Tuning an antibody against an MbtH protein

Our target is an MbtH protein from the Terrabacteria group, a member of a family of small partners of the enzymes that build nonribosomal peptides.

Its sequence is: MDDASVKVLVNHEEQYSLWPDFLAVPAGWKETGVSGSKEECLSYVREVWTDMRPLSLRRQMEESAAAGA

The binder is an antibody Fv, numbered sequentially along each chain, and it starts as: VH: EVQLQQPGPVLVKPGASVRMSCKASGYTFTDISINWVKQSHGKSLEWIGIIKPKNGKTKYNQKFKGKATLTVDTSSSTAYMELNSLTSEDSAVYYCTRASYDGNLTSAMAYWGQGTSVTVSS VL: DVVLTQTPLSLPVNIGDQASISCKSTKSVALSDELNFLDWYLQKPGQSPQLLIYLASNRYSGVPDRFSGSGSGTDFTLKISRVEAEDLGVYYCFQSLLPFTFGSGTKLEIK

A model of the two together, with the target as the first chain:
Amino acid sequence: MDDASVKVLVNHEEQYSLWPDFLAVPAGWKETGVSGSKEECLSYVREVWTDMRPLSLRRQMEESAAAGA
Amino acid sequence: EVQLQQPGPVLVKPGASVRMSCKASGYTFTDISINWVKQSHGKSLEWIGIIKPKNGKTKYNQKFKGKATLTVDTSSSTAYMELNSLTSEDSAVYYCTRASYDGNLTSAMAYWGQGTSVTVSS
Amino acid sequence: DVVLTQTPLSLPVNIGDQASISCKSTKSVALSDELNFLDWYLQKPGQSPQLLIYLASNRYSGVPDRFSGSGSGTDFTLKISRVEAEDLGVYYCFQSLLPFTFGSGTKLEIK
Repeated sequence: MDDASVKVLVNHEEQYSLWPDFLAVPAGWKETGVSGSKEECLSYVREVWTDMRPLSLRRQMEESAAAGA
Repeated sequence: EVQLQQPGPVLVKPGASVRMSCKASGYTFTDISINWVKQSHGKSLEWIGIIKPKNGKTKYNQKFKGKATLTVDTSSSTAYMELNSLTSEDSAVYYCTRASYDGNLTSAMAYWGQGTSVTVSS
Repeated sequence: DVVLTQTPLSLPVNIGDQASISCKSTKSVALSDELNFLDWYLQKPGQSPQLLIYLASNRYSGVPDRFSGSGSGTDFTLKISRVEAEDLGVYYCFQSLLPFTFGSGTKLEIK
């Protein structure tokens, strides 16, 4: 358990990244609260990041689709 | 200005323990982890361990488990390292370090204390 | 544990020479294709180590542009395009992804 070396970060665009657990979080990113081995963190990211488009792009595409309707 | 202040040289006897301090200033102490690094005379640098001041969580180099104990006192913005059961192999300079944090630059040890020289002498 | 092996261990140069130092790790220090947790430090005689390069290729604030870092995964290089007297000392690579480790060191010294 003390072998946790990586944590999962998320930004305002709902994009995910891995980061070393003991290092400070880069600007624009927040901790998700998930940490563990690289493999465990990648598994979490695969489960939660199902639409890799940035949030702002997703909103733009939804707005365009609604206007056409 | 970020500073890590460490005490000057100490002379200790074999078998004793020593606790050295690292007083942080110029930033919010609980935001960023503190590393400890050993440098024996004529030898390279060795990472001892790291502590998160926010919750006291630590990670150690396997070589130093049982030898070194890292703690913090958040009320005084001070990190501590205790070395037990001292031998001549523990004679070294010990640094505390902190990562750079300036928004985009978060991973490297940009700030180093001046080091505490420990001499174990019979 | 990740072992960082630096070559050469001693690098004699004349002022003005180009210098190149290798650091090789036993395991990848990358979290992604572009994120390599490998740093370079210089320790001048009688001083604490100082940061030169972070995340493989980024110069830290105030570091002259004659220093450059490159590499990825397991193989990294520090280059000094024109060595100056203030560049002499011991260079260390350092990885901060797995249990943190320093390289063996490379002493840059005058011939």

The site centres on a target strand, Leu18 to Pro20, and the loop after it, including Asp21, Phe22, Leu23 and Ala24. Beside these lie the target's N-terminal stretch, Asp2 to Lys7, and Lys38 from a helix. At the start, the heavy chain gathers around target Asp21, Phe22 and Ala24, while the light chain covers the strand and Leu23.

All structures here are computed, and each outcome reflects a prediction about the interface, with no affinity measured. We compare each variant with the reference, the best design so far.

We begin with light-chain Leu35Val, in CDR-L1, and the prediction is essentially unchanged. Leucine rests against target Trp19, whereas the shorter valine only grazes it. This contact seems to have some slack, and we keep the starting design.

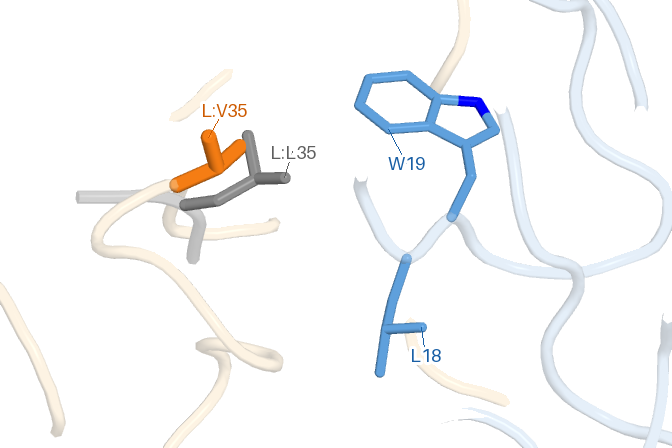
Light-chain Leu35Val beside target Leu18 and Trp19, with the old side chain gray, the new one orange and target residues blue. Dashes in these pictures mark polar contacts in a single prediction; the text counts only contacts that most of the models share.

Heavy-chain Lys52Trp, in CDR-H2, also comes out about level. The lysine forms a salt bridge with target Asp21 and lies against Phe22. Tryptophan cannot supply that charge, but the variant's placement is too uncertain to tell whether anything compensates. The reference stays.

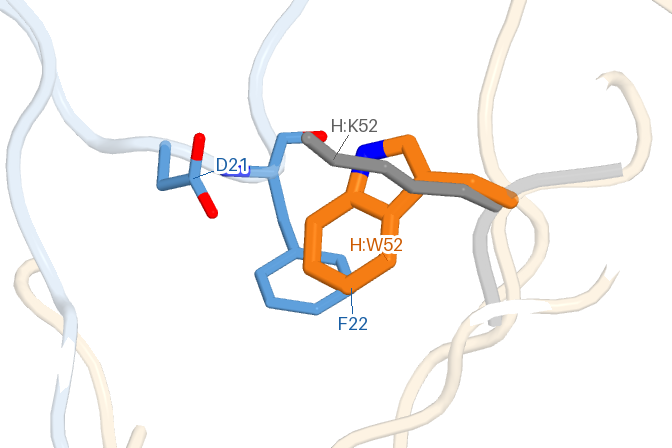
Heavy-chain Lys52Trp laid onto the earlier pose, with target Asp21 and Phe22.

Next is heavy-chain Met109Glu, in CDR-H3, which is computed to be favorable. Neither methionine nor glutamate makes steady contact with the target, so the contacts do not explain the gain. An indirect effect on the loop is possible. This variant becomes the reference.

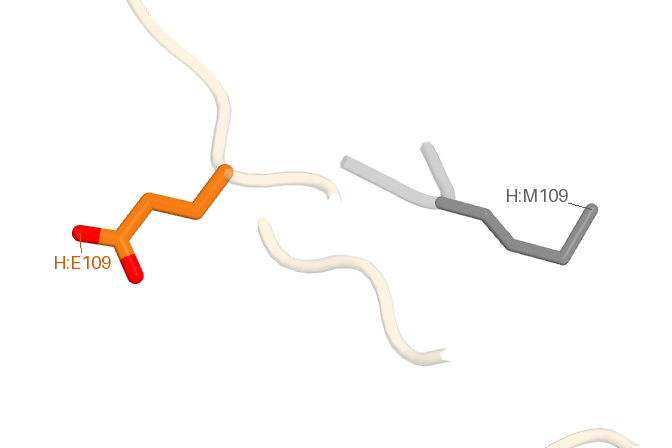
Heavy-chain Met109Glu, with the old binder laid onto the new pose and no target residue near enough to draw.

Now we pair heavy-chain Ser33Leu with heavy-chain Lys59His, and the modelled interaction gets much weaker. In the reference, the serine in CDR-H1 hydrogen-bonds to the backbone of target Phe22, and the CDR-H2 lysine lies against that same residue. Leucine has no hydroxyl for the bond, and histidine has less reach than lysine. Either could matter, but the variant has no reliable pose, and we drop both.

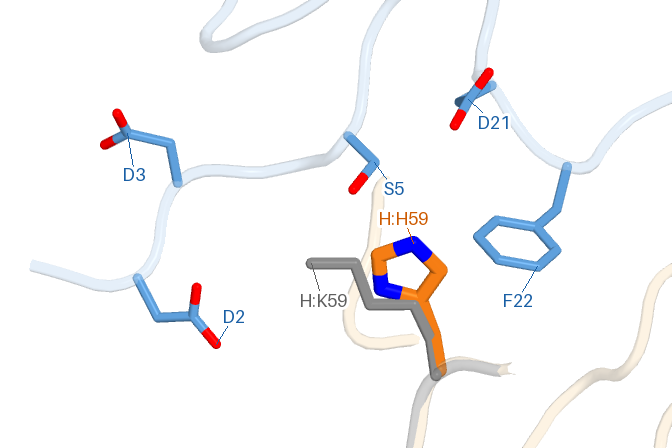
Heavy-chain Lys59His laid onto the earlier pose, with target Asp2, Asp3, Ser5, Asp21 and Phe22.

Heavy-chain Ser33Arg with heavy-chain Lys57Gly comes out far behind in the prediction. The small serine gives way to a long, charged side chain. Glycine removes a CDR-H2 lysine that pairs with target Asp21 and leans on Phe22. Both mutations plausibly disturb the hold on this loop, though the new arrangement is unresolved and we cannot divide the blame.

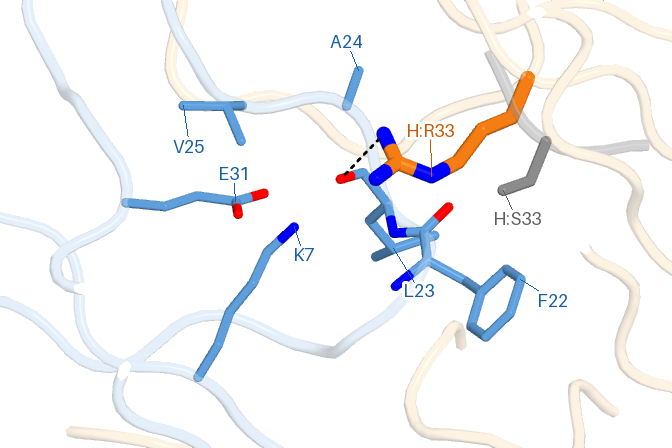
Heavy-chain Ser33Arg among target Lys7, Phe22, Leu23, Ala24, Val25 and Glu31.

Light-chain Leu97Ile, in CDR-L3, outperforms the reference in silico. Leucine just brushes target Pro20, while isoleucine, which branches closer to the backbone, brushes Ser5 and Val6. Elsewhere, light-chain Leu98 settles against target Asp21 and heavy-chain Lys59 gains a hydrogen bond to the backbone of target Ala4, although heavy-chain Lys57 loses its salt bridge. The benefit may come from a small reseating toward the target's N-terminal stretch. We carry the isoleucine forward.

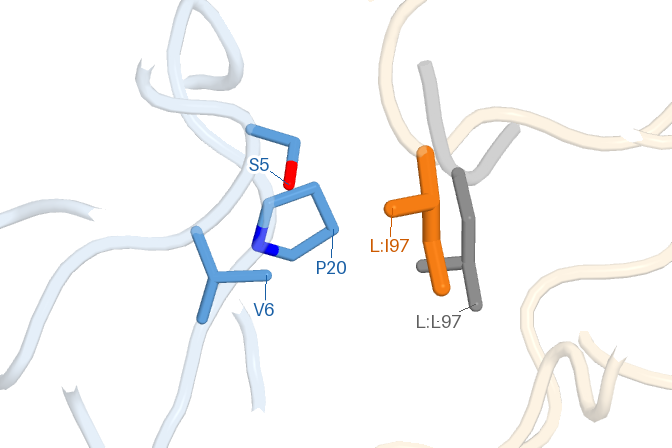
Light-chain Leu97Ile with target Ser5, Val6 and Pro20.

Combining heavy-chain Lys52Ser with light-chain Ile97Asn is computed to be strongly unfavorable. In this reference the lysine lies against target Phe22, and the isoleucine lightly meets Ser5 and Val6. Both replacements are polar and offer less hydrocarbon surface, which may be the cost. With no dependable structure, that remains a guess, and neither is kept.

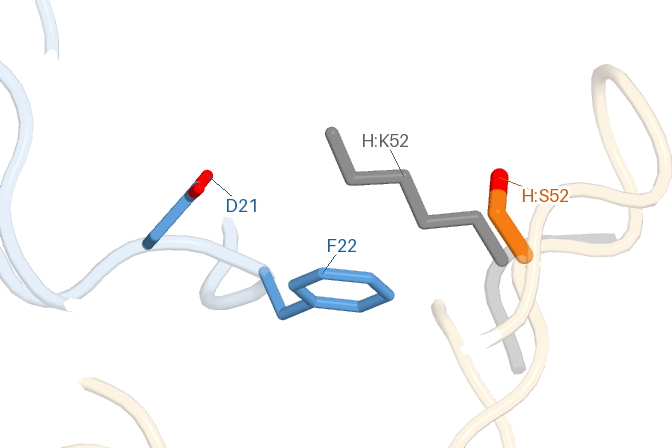
Heavy-chain Lys52Ser laid onto the earlier pose, with target Asp21 and Phe22.

With light-chain Phe37His, in CDR-L1, the variant underperforms badly in silico. Yet histidine sits against target Trp19 and Pro20, just as phenylalanine does. The partners are the same, so the likely difference is chemistry: a smaller, more polar ring is a poorer match for these nonpolar surfaces and costs more to take out of water. Phenylalanine stays.

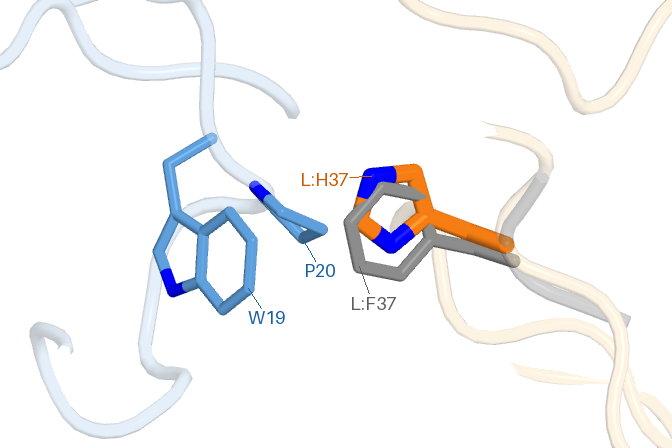
Light-chain Phe37His against target Trp19 and Pro20.

For heavy-chain Ile50Arg together with heavy-chain Lys52Tyr, the modelled interaction weakens sharply. Both original CDR-H2 side chains lie against target Phe22, and the variant cannot be placed with confidence. Since tryptophan is tolerated at heavy-chain position 52, we might suspect the arginine, which puts a charge where a compact hydrophobic group meets the ring. The pair does not isolate it, and both are discarded.

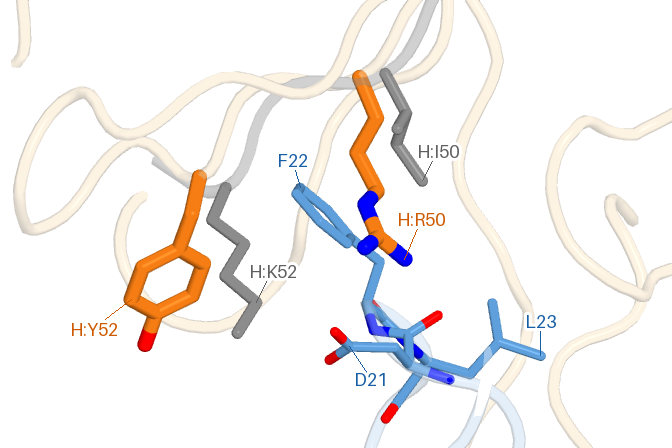
Heavy-chain Ile50Arg and Lys52Tyr laid onto the earlier pose, with target Asp21, Phe22 and Leu23.

Light-chain Ser96Trp, in CDR-L3, leaves the prediction about where it was. Serine hardly reaches target Pro20 and Leu23, and tryptophan makes full contact with both. Meanwhile, heavy-chain Lys59 loses its hydrogen bond to the backbone of target Ala4. The two effects may cancel, and the reference is unchanged.

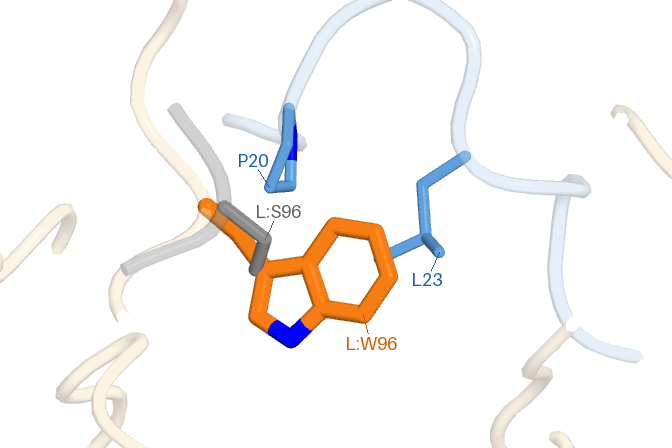
Light-chain Ser96Trp with target Pro20 and Leu23.

Heavy-chain Ser33Val, on its own, comes out behind in the prediction. The hydrogen bond to the backbone of target Phe22 disappears, and valine offers only glancing contact with Phe22 and Leu23. Light-chain Ile97 moves more firmly against target Ser5, apparently without making up the loss. This suggests that the hydroxyl itself is useful, and we keep the serine.

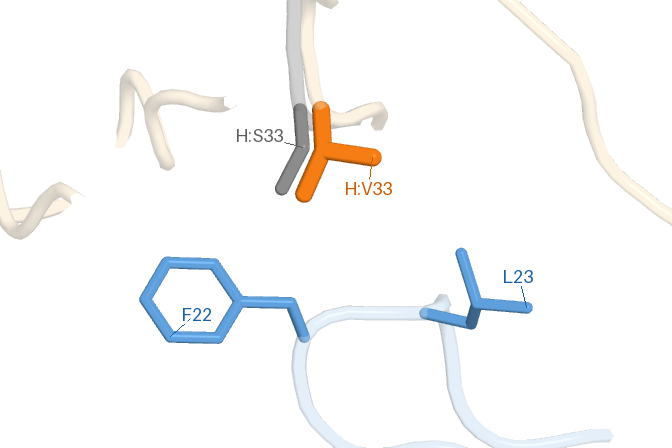
Heavy-chain Ser33Val beside target Phe22 and Leu23.

Heavy-chain Tyr101Arg with light-chain Phe37Lys underperforms by a wide margin in silico. In the reference, the CDR-H3 tyrosine rests on target Trp19, and the phenylalanine covers Trp19 and Pro20. Two rings become flexible, positively charged chains at a nonpolar patch, and no trustworthy pose emerges. That agrees with the histidine result at light-chain position 37, but leaves the tyrosine's own importance open.

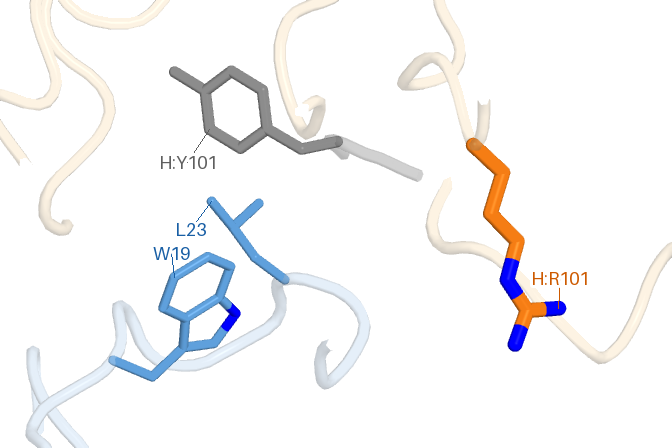
Heavy-chain Tyr101Arg laid onto the earlier pose, with target Trp19 and Leu23.

Light-chain Ser96Thr with light-chain Leu98Pro comes out ahead in the prediction. Threonine, like serine, only skims target Pro20 and Leu23. Proline keeps the leucine's contacts with target Ser5, Asp21 and Phe22, adds Pro20, and may stiffen CDR-L3. Heavy-chain Lys57 regains its salt bridge with target Asp21, although heavy-chain Lys52 now approaches the like charge of target Lys7. The proline makes the more visible difference, but the credit belongs to the pair, and both enter the reference.

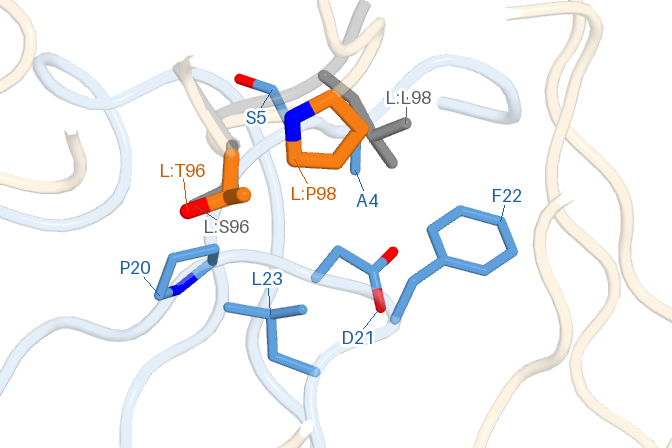
Light-chain Ser96Thr and Leu98Pro with target Ala4, Ser5, Pro20, Asp21, Phe22 and Leu23.

Heavy-chain Ser33Trp with light-chain Leu31Ser is computed to be highly unfavorable. The CDR-L1 leucine nestles among target Val6, Leu18, Trp19, Pro20 and Lys38, a space that a small polar serine would fill poorly. Tryptophan, in turn, replaces the hydroxyl that bonds to the backbone of target Phe22. The resulting pose is uncertain, and either mutation could be responsible.

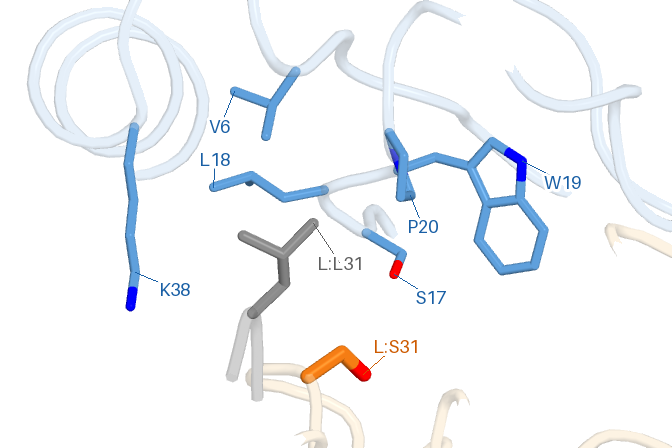
Light-chain Leu31Ser among target Val6, Ser17, Leu18, Trp19, Pro20 and Lys38.

When heavy-chain Lys57Leu joins light-chain Leu31Arg, the variant falls far behind in the prediction. Leucine might still lie against target Phe22, but it cannot inherit the lysine's salt bridge with Asp21. Arginine brings positive charge to a largely hydrophobic patch bordered by target Lys38. These are chemical expectations, since no convincing pose is found, and we keep neither mutation.

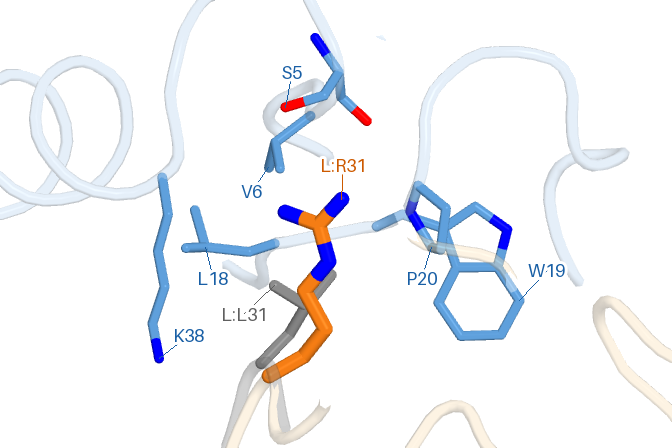
Light-chain Leu31Arg laid onto the earlier pose, with target Ser5, Val6, Leu18, Trp19, Pro20 and Lys38.

Light-chain Ile97Leu restores the original residue, and the modelled interaction gets weaker. Isoleucine lightly touches target Ser5, Val6 and Pro20, whereas leucine presses on Pro20 alone. Light-chain Leu35 also loses contact with target Trp19. Isoleucine is thus preferred over its isomer in two backgrounds, which suggests that shape matters here, and it stays.

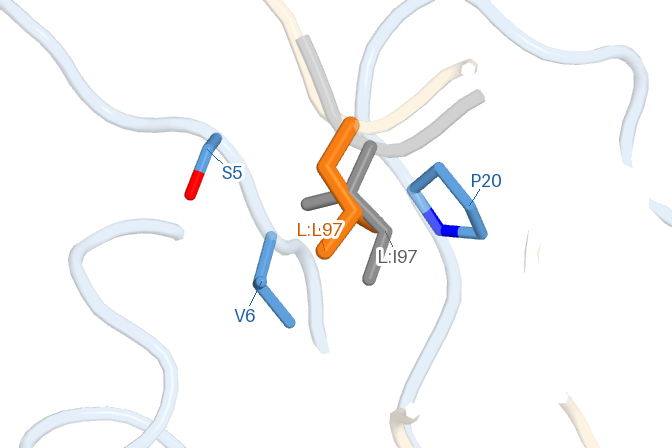
Light-chain Ile97Leu with target Ser5, Val6 and Pro20.

Heavy-chain Ser33His underperforms the reference in silico. Histidine lies against target Leu23 and gives up the bond to the backbone of Phe22. Heavy-chain Lys52 and Lys57 both lose their salt bridges with target Asp21, and heavy-chain Lys59 trades a backbone hydrogen bond at target Asp3 for one at Asp2. Polarity alone seems insufficient here, perhaps because a larger side chain shifts the neighbouring contacts.

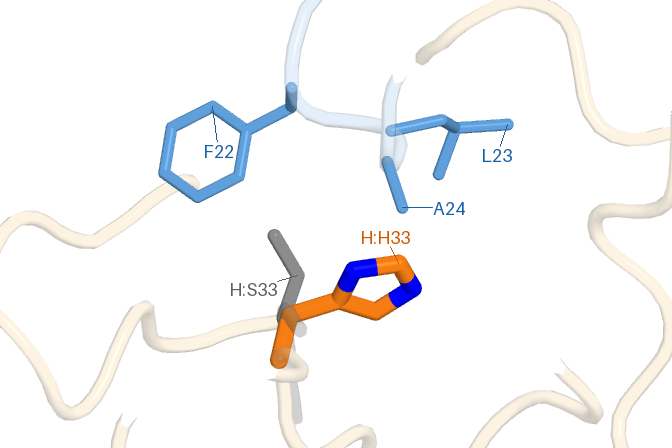
Heavy-chain Ser33His beside target Phe22, Leu23 and Ala24.

The best design overall therefore carries heavy-chain Met109Glu and light-chain Ser96Thr, Leu97Ile and Leu98Pro. It is predicted to far outperform the starting antibody, with moderate confidence in its modelled interface.

Its sequences are: VH: EVQLQQPGPVLVKPGASVRMSCKASGYTFTDISINWVKQSHGKSLEWIGIIKPKNGKTKYNQKFKGKATLTVDTSSSTAYMELNSLTSEDSAVYYCTRASYDGNLTSAEAYWGQGTSVTVSS VL: DVVLTQTPLSLPVNIGDQASISCKSTKSVALSDELNFLDWYLQKPGQSPQLLIYLASNRYSGVPDRFSGSGSGTDFTLKISRVEAEDLGVYYCFQTIPPFTFGSGTKLEIK

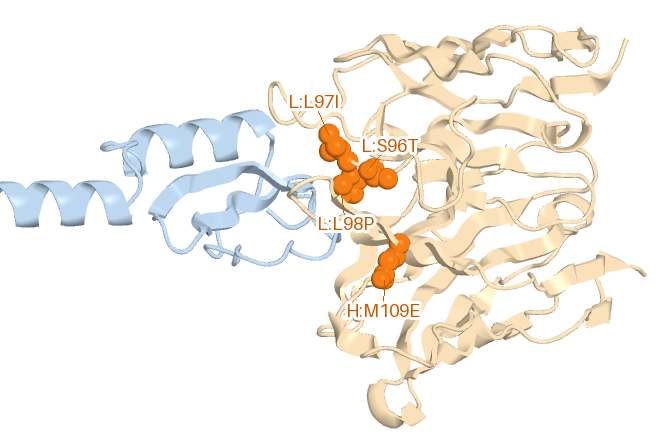
The final complex, with the target pale blue, the binder pale orange and the side chains that differ from the start as orange spheres.

So what does this target want from a binder? Over target Trp19 and Pro20, the predictions favor nonpolar cover, most clearly a phenylalanine at light-chain position 37. Light-chain Leu31 and Phe100 and heavy-chain Tyr101 complete the cover from target Leu18 to Leu23, though none is tested alone. At the backbone of target Phe22, the predictions favor the small hydrogen-bonding serine at heavy-chain position 33. Heavy-chain Ile50, Lys52, Lys57 and Lys59 surround that target residue, with Lys52 and Lys57 also pairing with target Asp21, although the lysine at position 52 appears replaceable.

In CDR-L3, the predictions favor isoleucine at light-chain position 97, flanked by threonine and proline as a pair. They also favor glutamate at heavy-chain position 109, for reasons the contacts do not reveal. They argue against enlarging heavy-chain Ser33, against polar or charged replacements on the hydrophobic patches, and against assuming that a bigger side chain with more contact will improve the design.